Client: The DUF1905 domain-containing protein, a bacterial target, offers an unusual landmark: a phenylalanine between two glycines in an exposed-looking loop. What would a nanobody need to hold it? These are the chains.
Target: MWFFVDIAGEAADQIADYAFMRRLEFGRARGFGSVKVMARVGESRWSTSVFPNGDGQWMLPVKAAIRRAEAIADGDLVRGELALI
Starting nanobody: QVQLQESGGGLVQAGGSLRLSCAASGTIANAIFAGWYRQAPGKERELVAGIYRSGSTKYADSVKGRFTISRDNAKNTVYLQMNSLKPEDTAVYYCAVPKLLSEDSDDYKDYWGQGTQVTVSS

Backbone model:
Amino acid sequence: MWFFVDIAGEAADQIADYAFMRRLEFGRARGFGSVKVMARVGESRWSTSVFPNGDGQWMLPVKAAIRRAEAIADGDLVRGELALI
Amino acid sequence: QVQLQESGGGLVQAGGSLRLSCAASGTIANAIFAGWYRQAPGKERELVAGIYRSGSTKYADSVKGRFTISRDNAKNTVYLQMNSLKPEDTAVYYCAVPKLLSEDSDDYKDYWGQGTQVTVSS
């Protein structure tokens, strides 16, 4: 089961700026400007994508295995790092 | 796996209205996005209207104020209300729902319907 963590504030702005610059260089025939990232939460590291959620917001899918390993429940604040790739 | 079926197309006079439906065979509650696209003969397929998981919506400039997208997660259905139709709206309309392939992948797949013809006569 997929859960999504909302990304807002400065992190969302940085992702949006990166995605905008990528569109200027490479164009986009379709899709929604998802951005590939390496995510780190606690001891877990994995590659995934962040997706736009409208109105400048982004979201990070957090798979069940990671949620179990890091004890993440619905509504928790999640502290982590994203590396744009 | 999700299968999508569009309905509600047809022939209508300019100024008329149609409501398109996109029924999904599986849940769309976790979909990243749901959208209506259209393709006129000899033209590229274009996004007409979309609805994000958040409920925020996006419209092509040519349809703003005339078309409304909505979603009913309980019925696994996406709707497009089309008002004040113009001959320029004539196209095959497709719905699409991008979903992640698995919990362990950063890949997603676009699920597409077969399309429904909308023809607007002057």

Consultant: That phenylalanine is F32 on the target. Around it lie more greasy residues, W2, F4, F51, M59 and P61, and a polar edge at N53 and D55. In the starting model, the binder's F33 in CDR1 and P98 in CDR3 touch F32, its I32 and L100 cover the greasy patch, and its CDR2 lies along N53. Structures and binding effects alike are computed with a model here, not measured. Residues are counted sequentially along each chain, not by an antibody scheme.

Client: The first trial makes two changes to the nanobody: S to Y at position 54 in CDR2 and D to Y at position 110 in CDR3. What happens?

Consultant: The predicted effect is negative, so the starting design remains the parent. S54 hydrogen-bonds to the target's N53 through its own backbone, and its side chain bonds to N53's backbone. D110 has no steady contact. The model can't place either tyrosine with confidence. Tyrosine's bulk may not suit the spot where small S54 sits, but the two changes aren't separated.

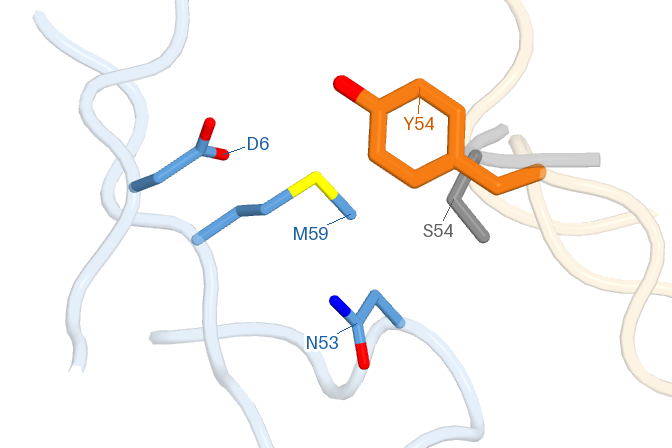
S to Y at position 54, near target residues N53 and M59; old side chain gray, new one orange, target residues blue. Dashes in these pictures mark polar contacts in a single prediction; a bond that most other predictions lack is treated as absent in the text.

Client: Next, Y to L at position 108, in CDR3.

Consultant: This variant is less likely to bind, by the model, and the parent stays. Y108 rests against the target's F51. L108 has no reliably modelled position, so the contacts don't explain the drop.

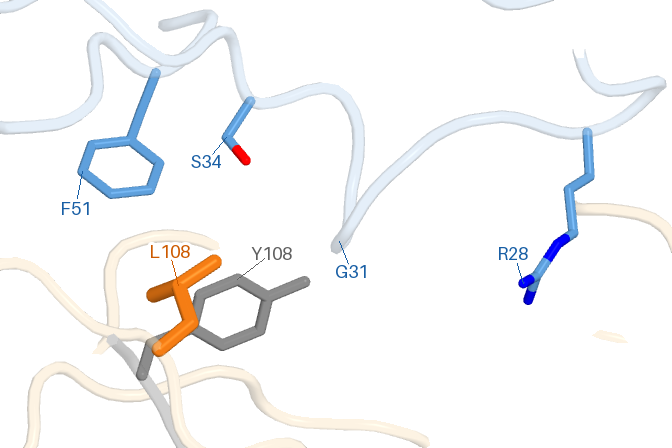
Y to L at position 108, with target residues R28, G31 and F51.

Client: And S to T at position 54 together with L to P at position 100 in CDR3?

Consultant: The pair is computed to be strongly unfavorable, and it is dropped. S54 makes the N53 hydrogen bonds, while L100 packs against the target's W2, F4 and F51. Neither replacement is placed confidently. Proline is smaller and stiffer than leucine, which may cost greasy contact, but the threonine could share the blame.

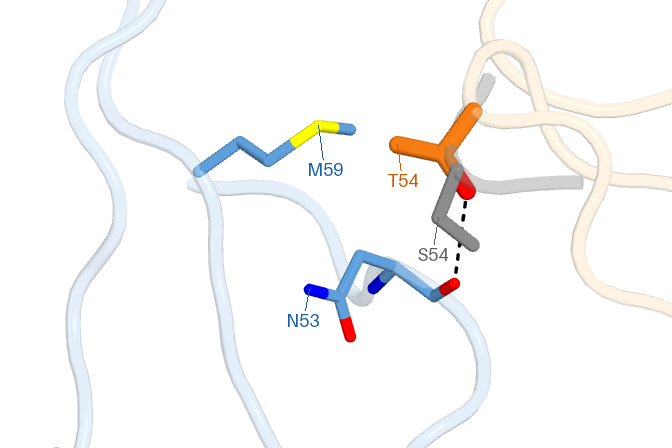
S to T at position 54, with target residues N53 and M59.

Client: Take I to L at position 32, in CDR1.

Consultant: It is predicted to be beneficial, and L32 enters the parent. I32 packs against the target's F51 and M59; L32 reaches F4, F32 and F51. The side chain stays greasy and the same size, so its different branching probably lets it meet more of the aromatic cluster.

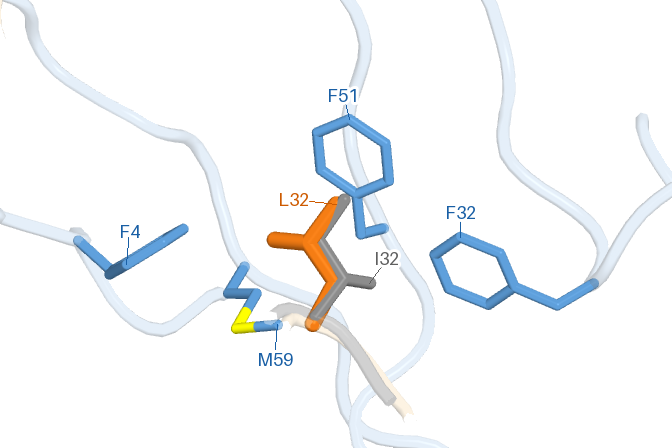
I to L at position 32, with target residues F4, F32, F51 and M59.

Client: What about its neighbor, F to Y at position 33?

Consultant: Neutral, as far as the model can tell, so F33 stays in the parent. Both side chains pack on the target's F32. They share an aromatic ring, which may be why the added hydroxyl matters little.

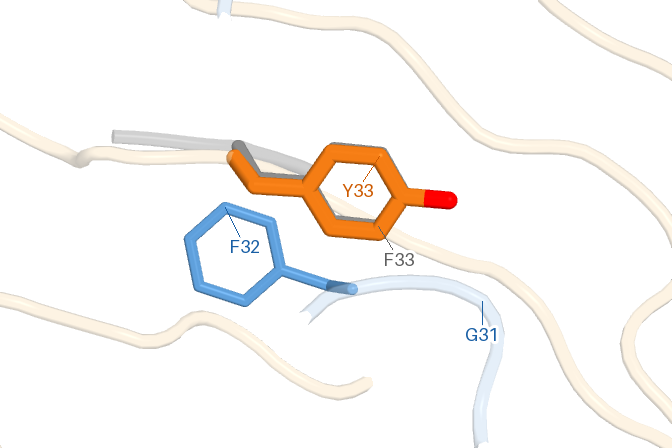
F to Y at position 33, with target residues G31 and F32.

Client: The following trial puts P to Y at position 98, in CDR3.

Consultant: The model rates this variant more likely to bind, and Y98 joins L32 in the parent. P98 touches the target's F32; Y98 covers F32 and also G31. A plausible reason is that an aromatic ring offers F32 a broader surface than proline does.

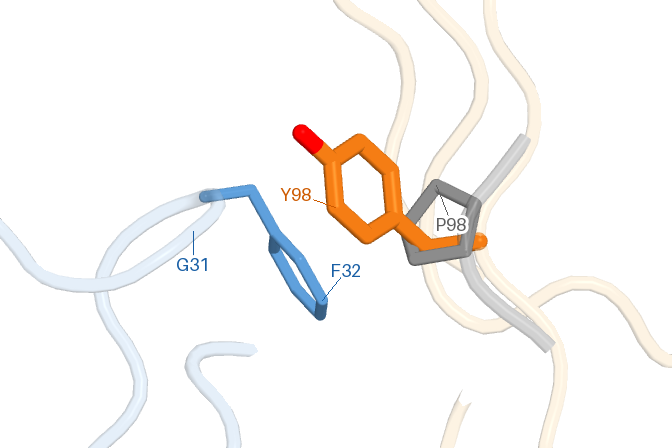
P to Y at position 98, with target residues G31 and F32.

Client: N to Y at position 30, in CDR1?

Consultant: There is no real predicted change, and N30 is retained. Either residue packs against the target's W2. The binder's D104 also gains a side-chain hydrogen bond to A65's backbone, yet the prediction doesn't improve. Perhaps the larger tyrosine simply adds little at W2.

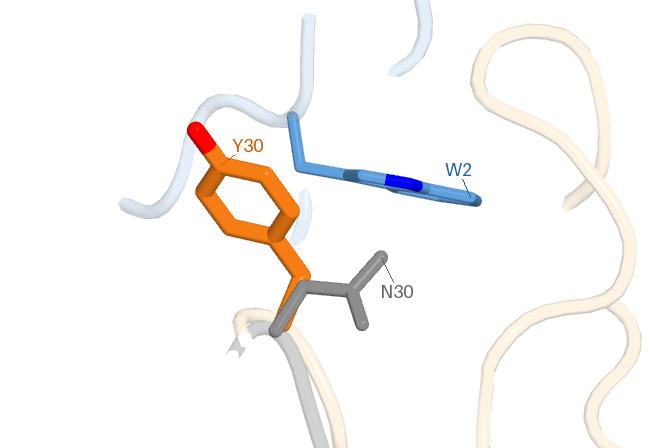
N to Y at position 30, with target residue W2.

Client: Now two adjacent CDR1 changes: L to Y at position 32 and F to L at position 33.

Consultant: The predicted effect is strongly negative; the parent is unchanged. L32 sits among the target's F4, F32, F51 and M59, and F33 on F32. The model finds no dependable placement for either new residue. The swap puts a polar hydroxyl in the greasy cluster and removes a ring facing F32. Either could hurt, and the trial can't say which does.

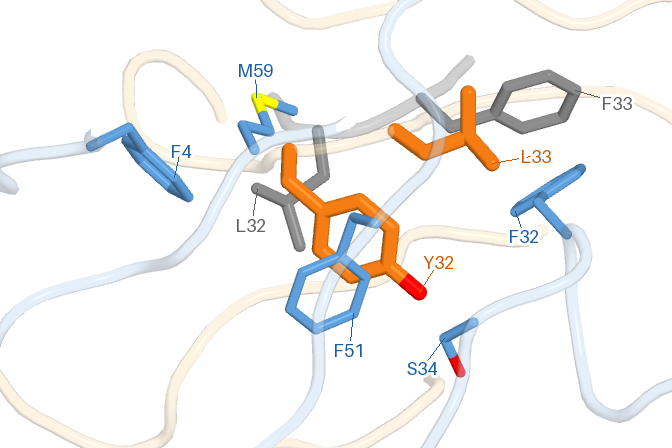
L to Y at position 32 and F to L at position 33, with target residues F4, F32, F51 and M59.

Client: In CDR2, Y to W at position 52.

Consultant: That is computed to be highly unfavorable, so Y52 remains. Yet Y52 and W52 touch the same target residues, F32, P52, N53 and G54, and other binder residues even gain contacts. The contact list doesn't account for the loss.

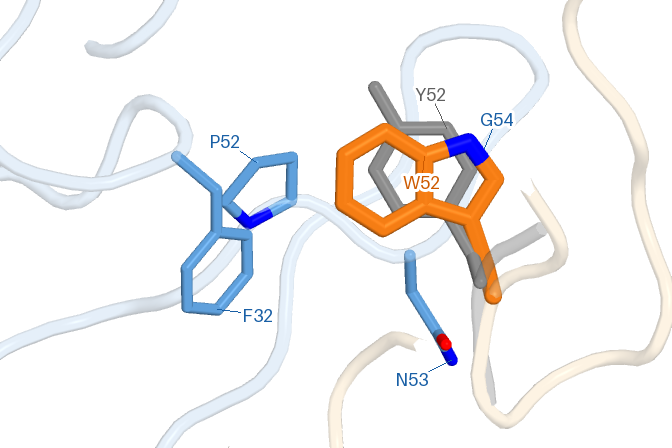
Y to W at position 52, with target residues F32, P52, N53 and G54.

Client: Then L to I at position 32, with R to Y at position 53 in CDR2.

Consultant: Together they are predicted to be neutral, and the parent keeps L32 and R53. I32 loses L32's contact with the target's F4 but keeps F32, F51 and M59. Y53 still packs on F4 and M59, as R53 does, and its backbone adds a hydrogen bond to N53. Gains and losses may cancel, though nothing shows how much each change contributes.

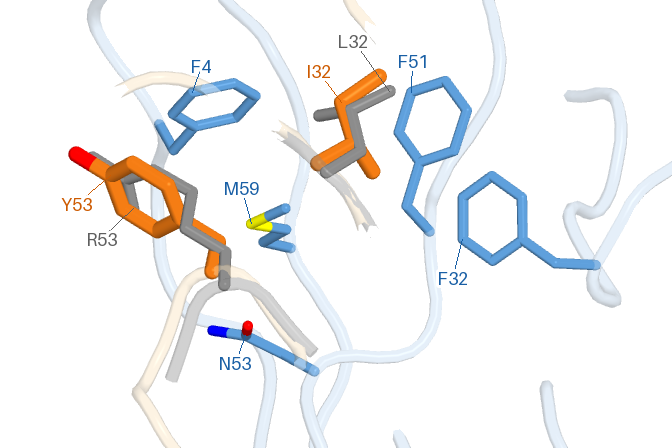
L to I at position 32 and R to Y at position 53, with target residues F4, F32, F51, N53 and M59.

Client: The next pair is F to Y at position 33 and Y to L at position 108.

Consultant: The prediction favors this pair, and both changes are carried forward. Y33 packs on the target's G31 and F32, where F33 touches only F32. L108 extends from F51 to F32 and G33. Nearby, the binder's Y37 now meets R30, although D106 loses a salt bridge with K63. Y to L at 108 looked worse alone in the starting design, and F to Y at 33 looked neutral alone in a later parent. The benefit therefore belongs to the pair in this parent, perhaps because greasy L108 now covers more of the loop.

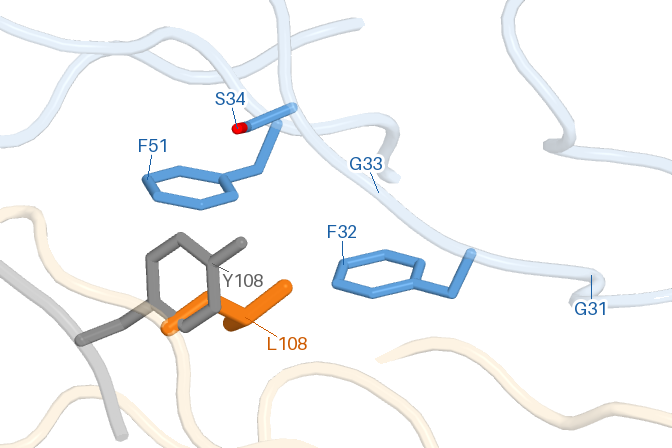
Y to L at position 108, with target residues G31, F32, G33 and F51.

Client: How about R to F at position 53 with K to Y at position 109, in CDR3?

Consultant: This one is predicted to be deleterious, so R53 and K109 stay. F53 keeps R53's packing on the target's F4 and M59, and position 109 has no steady contact either way. Elsewhere, S54 loses its packing on N53, and a backbone hydrogen bond between the binder's L47 and the target's R28 disappears. Phenylalanine lacks the polar group that both arginine and tyrosine have, which may matter at 53, but K109 changed too.

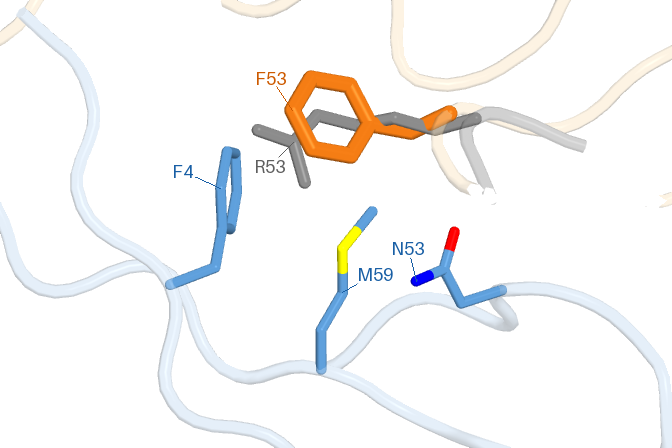
R to F at position 53, with target residues F4, N53 and M59.

Client: Y to I at position 33?

Consultant: By the model, the variant is much less likely to bind, and Y33 is kept. I33 still touches the target's F32 but gives up G31, and the binder's Y37 loses its contacts with R30. With no other change involved, the likely lesson is that a greasy side chain without a ring is a poor partner for F32.

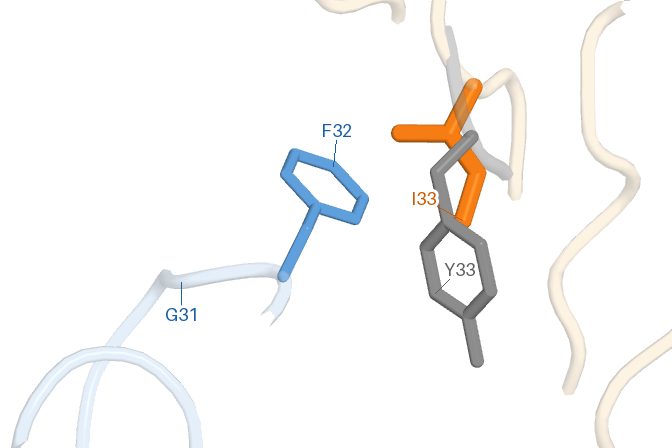
Y to I at position 33, with target residues G31 and F32.

Client: Two acidic CDR3 residues change next: E to D at position 103 and D to T at position 106.

Consultant: The pair is computed to be favorable, and both changes enter the parent. E103 packs on the target's M1 and W2 and hydrogen-bonds to M1's backbone; D103 keeps only slight contact there. D106 packs on T48 and S49 and hydrogen-bonds to S49, while T106 packs on W2, F51 and P61. Uncharged threonine probably suits that greasy surface better than aspartate, but the separate effect of D103 is unknown.

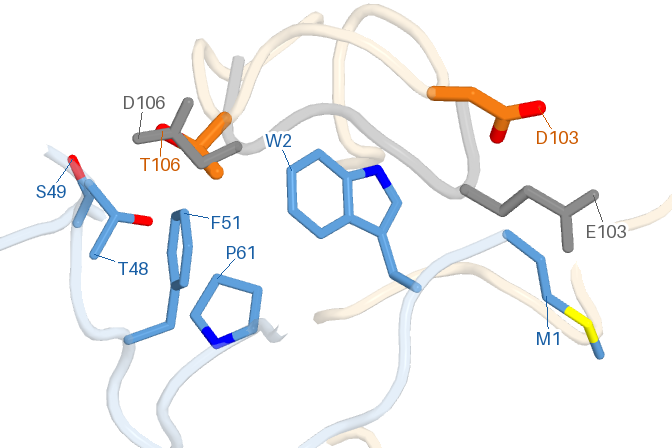
E to D at position 103 and D to T at position 106, with target residues M1, W2, T48, S49, F51 and P61.

Client: Still in CDR3, L to R at position 100 and L to S at position 108.

Consultant: A large predicted loss follows, and both leucines stay. L100 packs on the target's W2 and F51, and L108 on F32, G33 and F51. The model settles on no clear position for R100 or S108. Charged arginine and small, polar serine are probably poor company for these greasy residues, but the damage can't be divided between them.

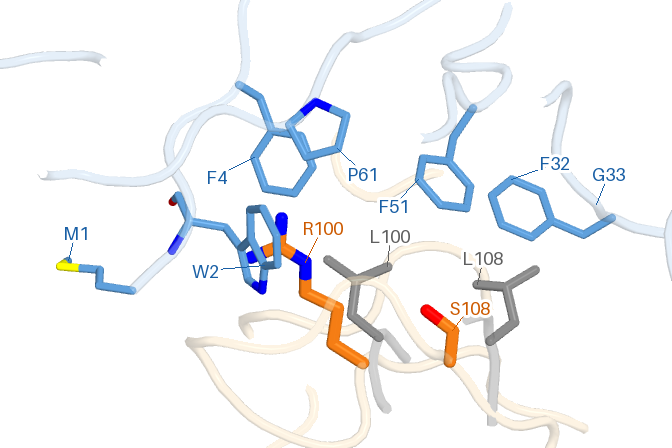
L to R at position 100 and L to S at position 108, the variant laid onto the earlier design's pose, with target residues W2, F32, G33 and F51.

Client: Y to W at position 33?

Consultant: It is predicted to be neutral, so Y33 holds its place. W33 packs on the target's G31 and F32 just as Y33 does. Keeping an aromatic ring there is probably what preserves the prediction.

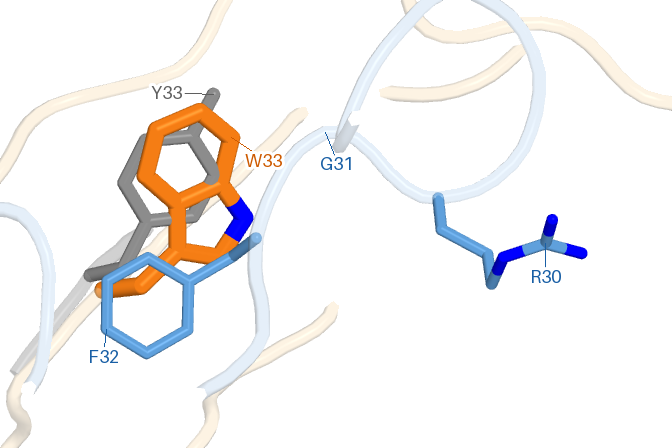
Y to W at position 33, with target residues R30, G31 and F32.

Client: And Y to V at position 52 with S to N at position 102, in CDR3?

Consultant: The predicted effect is severely negative, and the parent is untouched. Y52 packs on the target's F32, P52, N53 and G54, while S102 hydrogen-bonds to W2 through its own backbone. Neither V52 nor N102 is confidently placed. Valine lacks tyrosine's ring and hydroxyl, a likely handicap, though N102 may contribute.

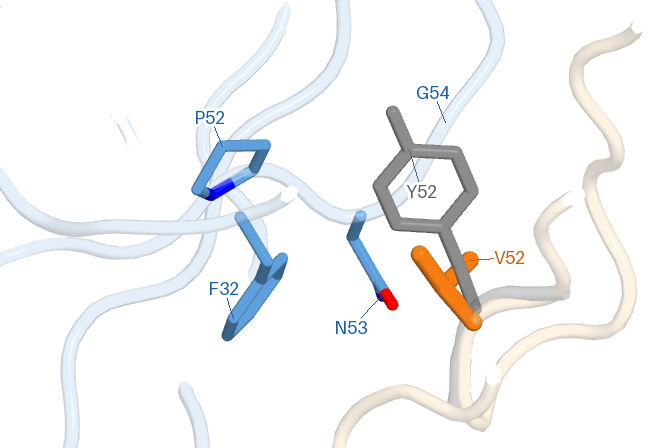
Y to V at position 52, the variant laid onto the earlier design's pose, with target residues F32, P52, N53 and G54.

Client: So which design is the overall best?

Consultant: The parent carrying L32, Y33, Y98, D103, T106 and L108. It is predicted to be far better than the starting design, with a confidently modelled interface.
Best design: QVQLQESGGGLVQAGGSLRLSCAASGTIANALYAGWYRQAPGKERELVAGIYRSGSTKYADSVKGRFTISRDNAKNTVYLQMNSLKPEDTAVYYCAVYKLLSDDSTDLKDYWGQGTQVTVSS

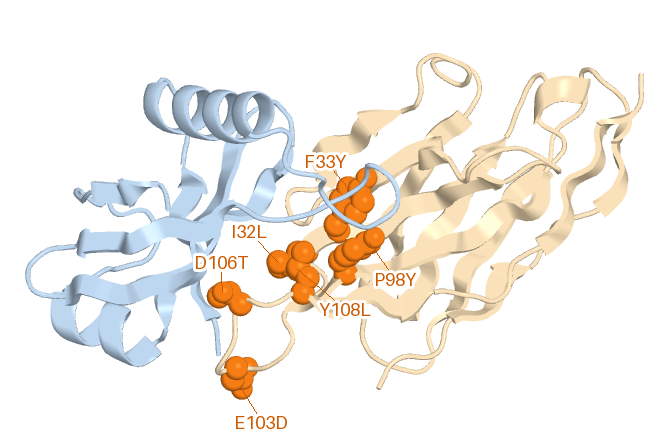
The whole final complex, target pale blue and binder pale orange, with side chains that differ from the start as orange spheres.

Client: What does this target want from a binder?

Consultant: The predictions favor aromatic side chains around the target's F32. Position 33 accepts F, Y or W, but I is much worse. Position 98 favors Y over P. Position 52 favors Y: W is far worse alone, and V is far worse alongside another change.

Against W2, F4, F51 and M59, they favor greasy side chains. L beats I at position 32 in one parent, though I looks neutral when paired with Y53. L100 is best kept, since P and R both appear in much worse pairs. L108 helps only alongside Y33, so its value depends on context. T106 also suits this surface, with the caveat that it arrived with D103.

Along N53 and D55, small polar residues fit: S54 and S56 hydrogen-bond there, and both pairs that replace S54 do worse. R53 is a sound choice, Y53 may be tolerated, and F53 is doubtful.

What to avoid, by these predictions, is losing the ring at 33, altering Y52, or putting charge or a small polar group where the leucines meet the greasy patch. Whether any of these designs truly binds is still unknown.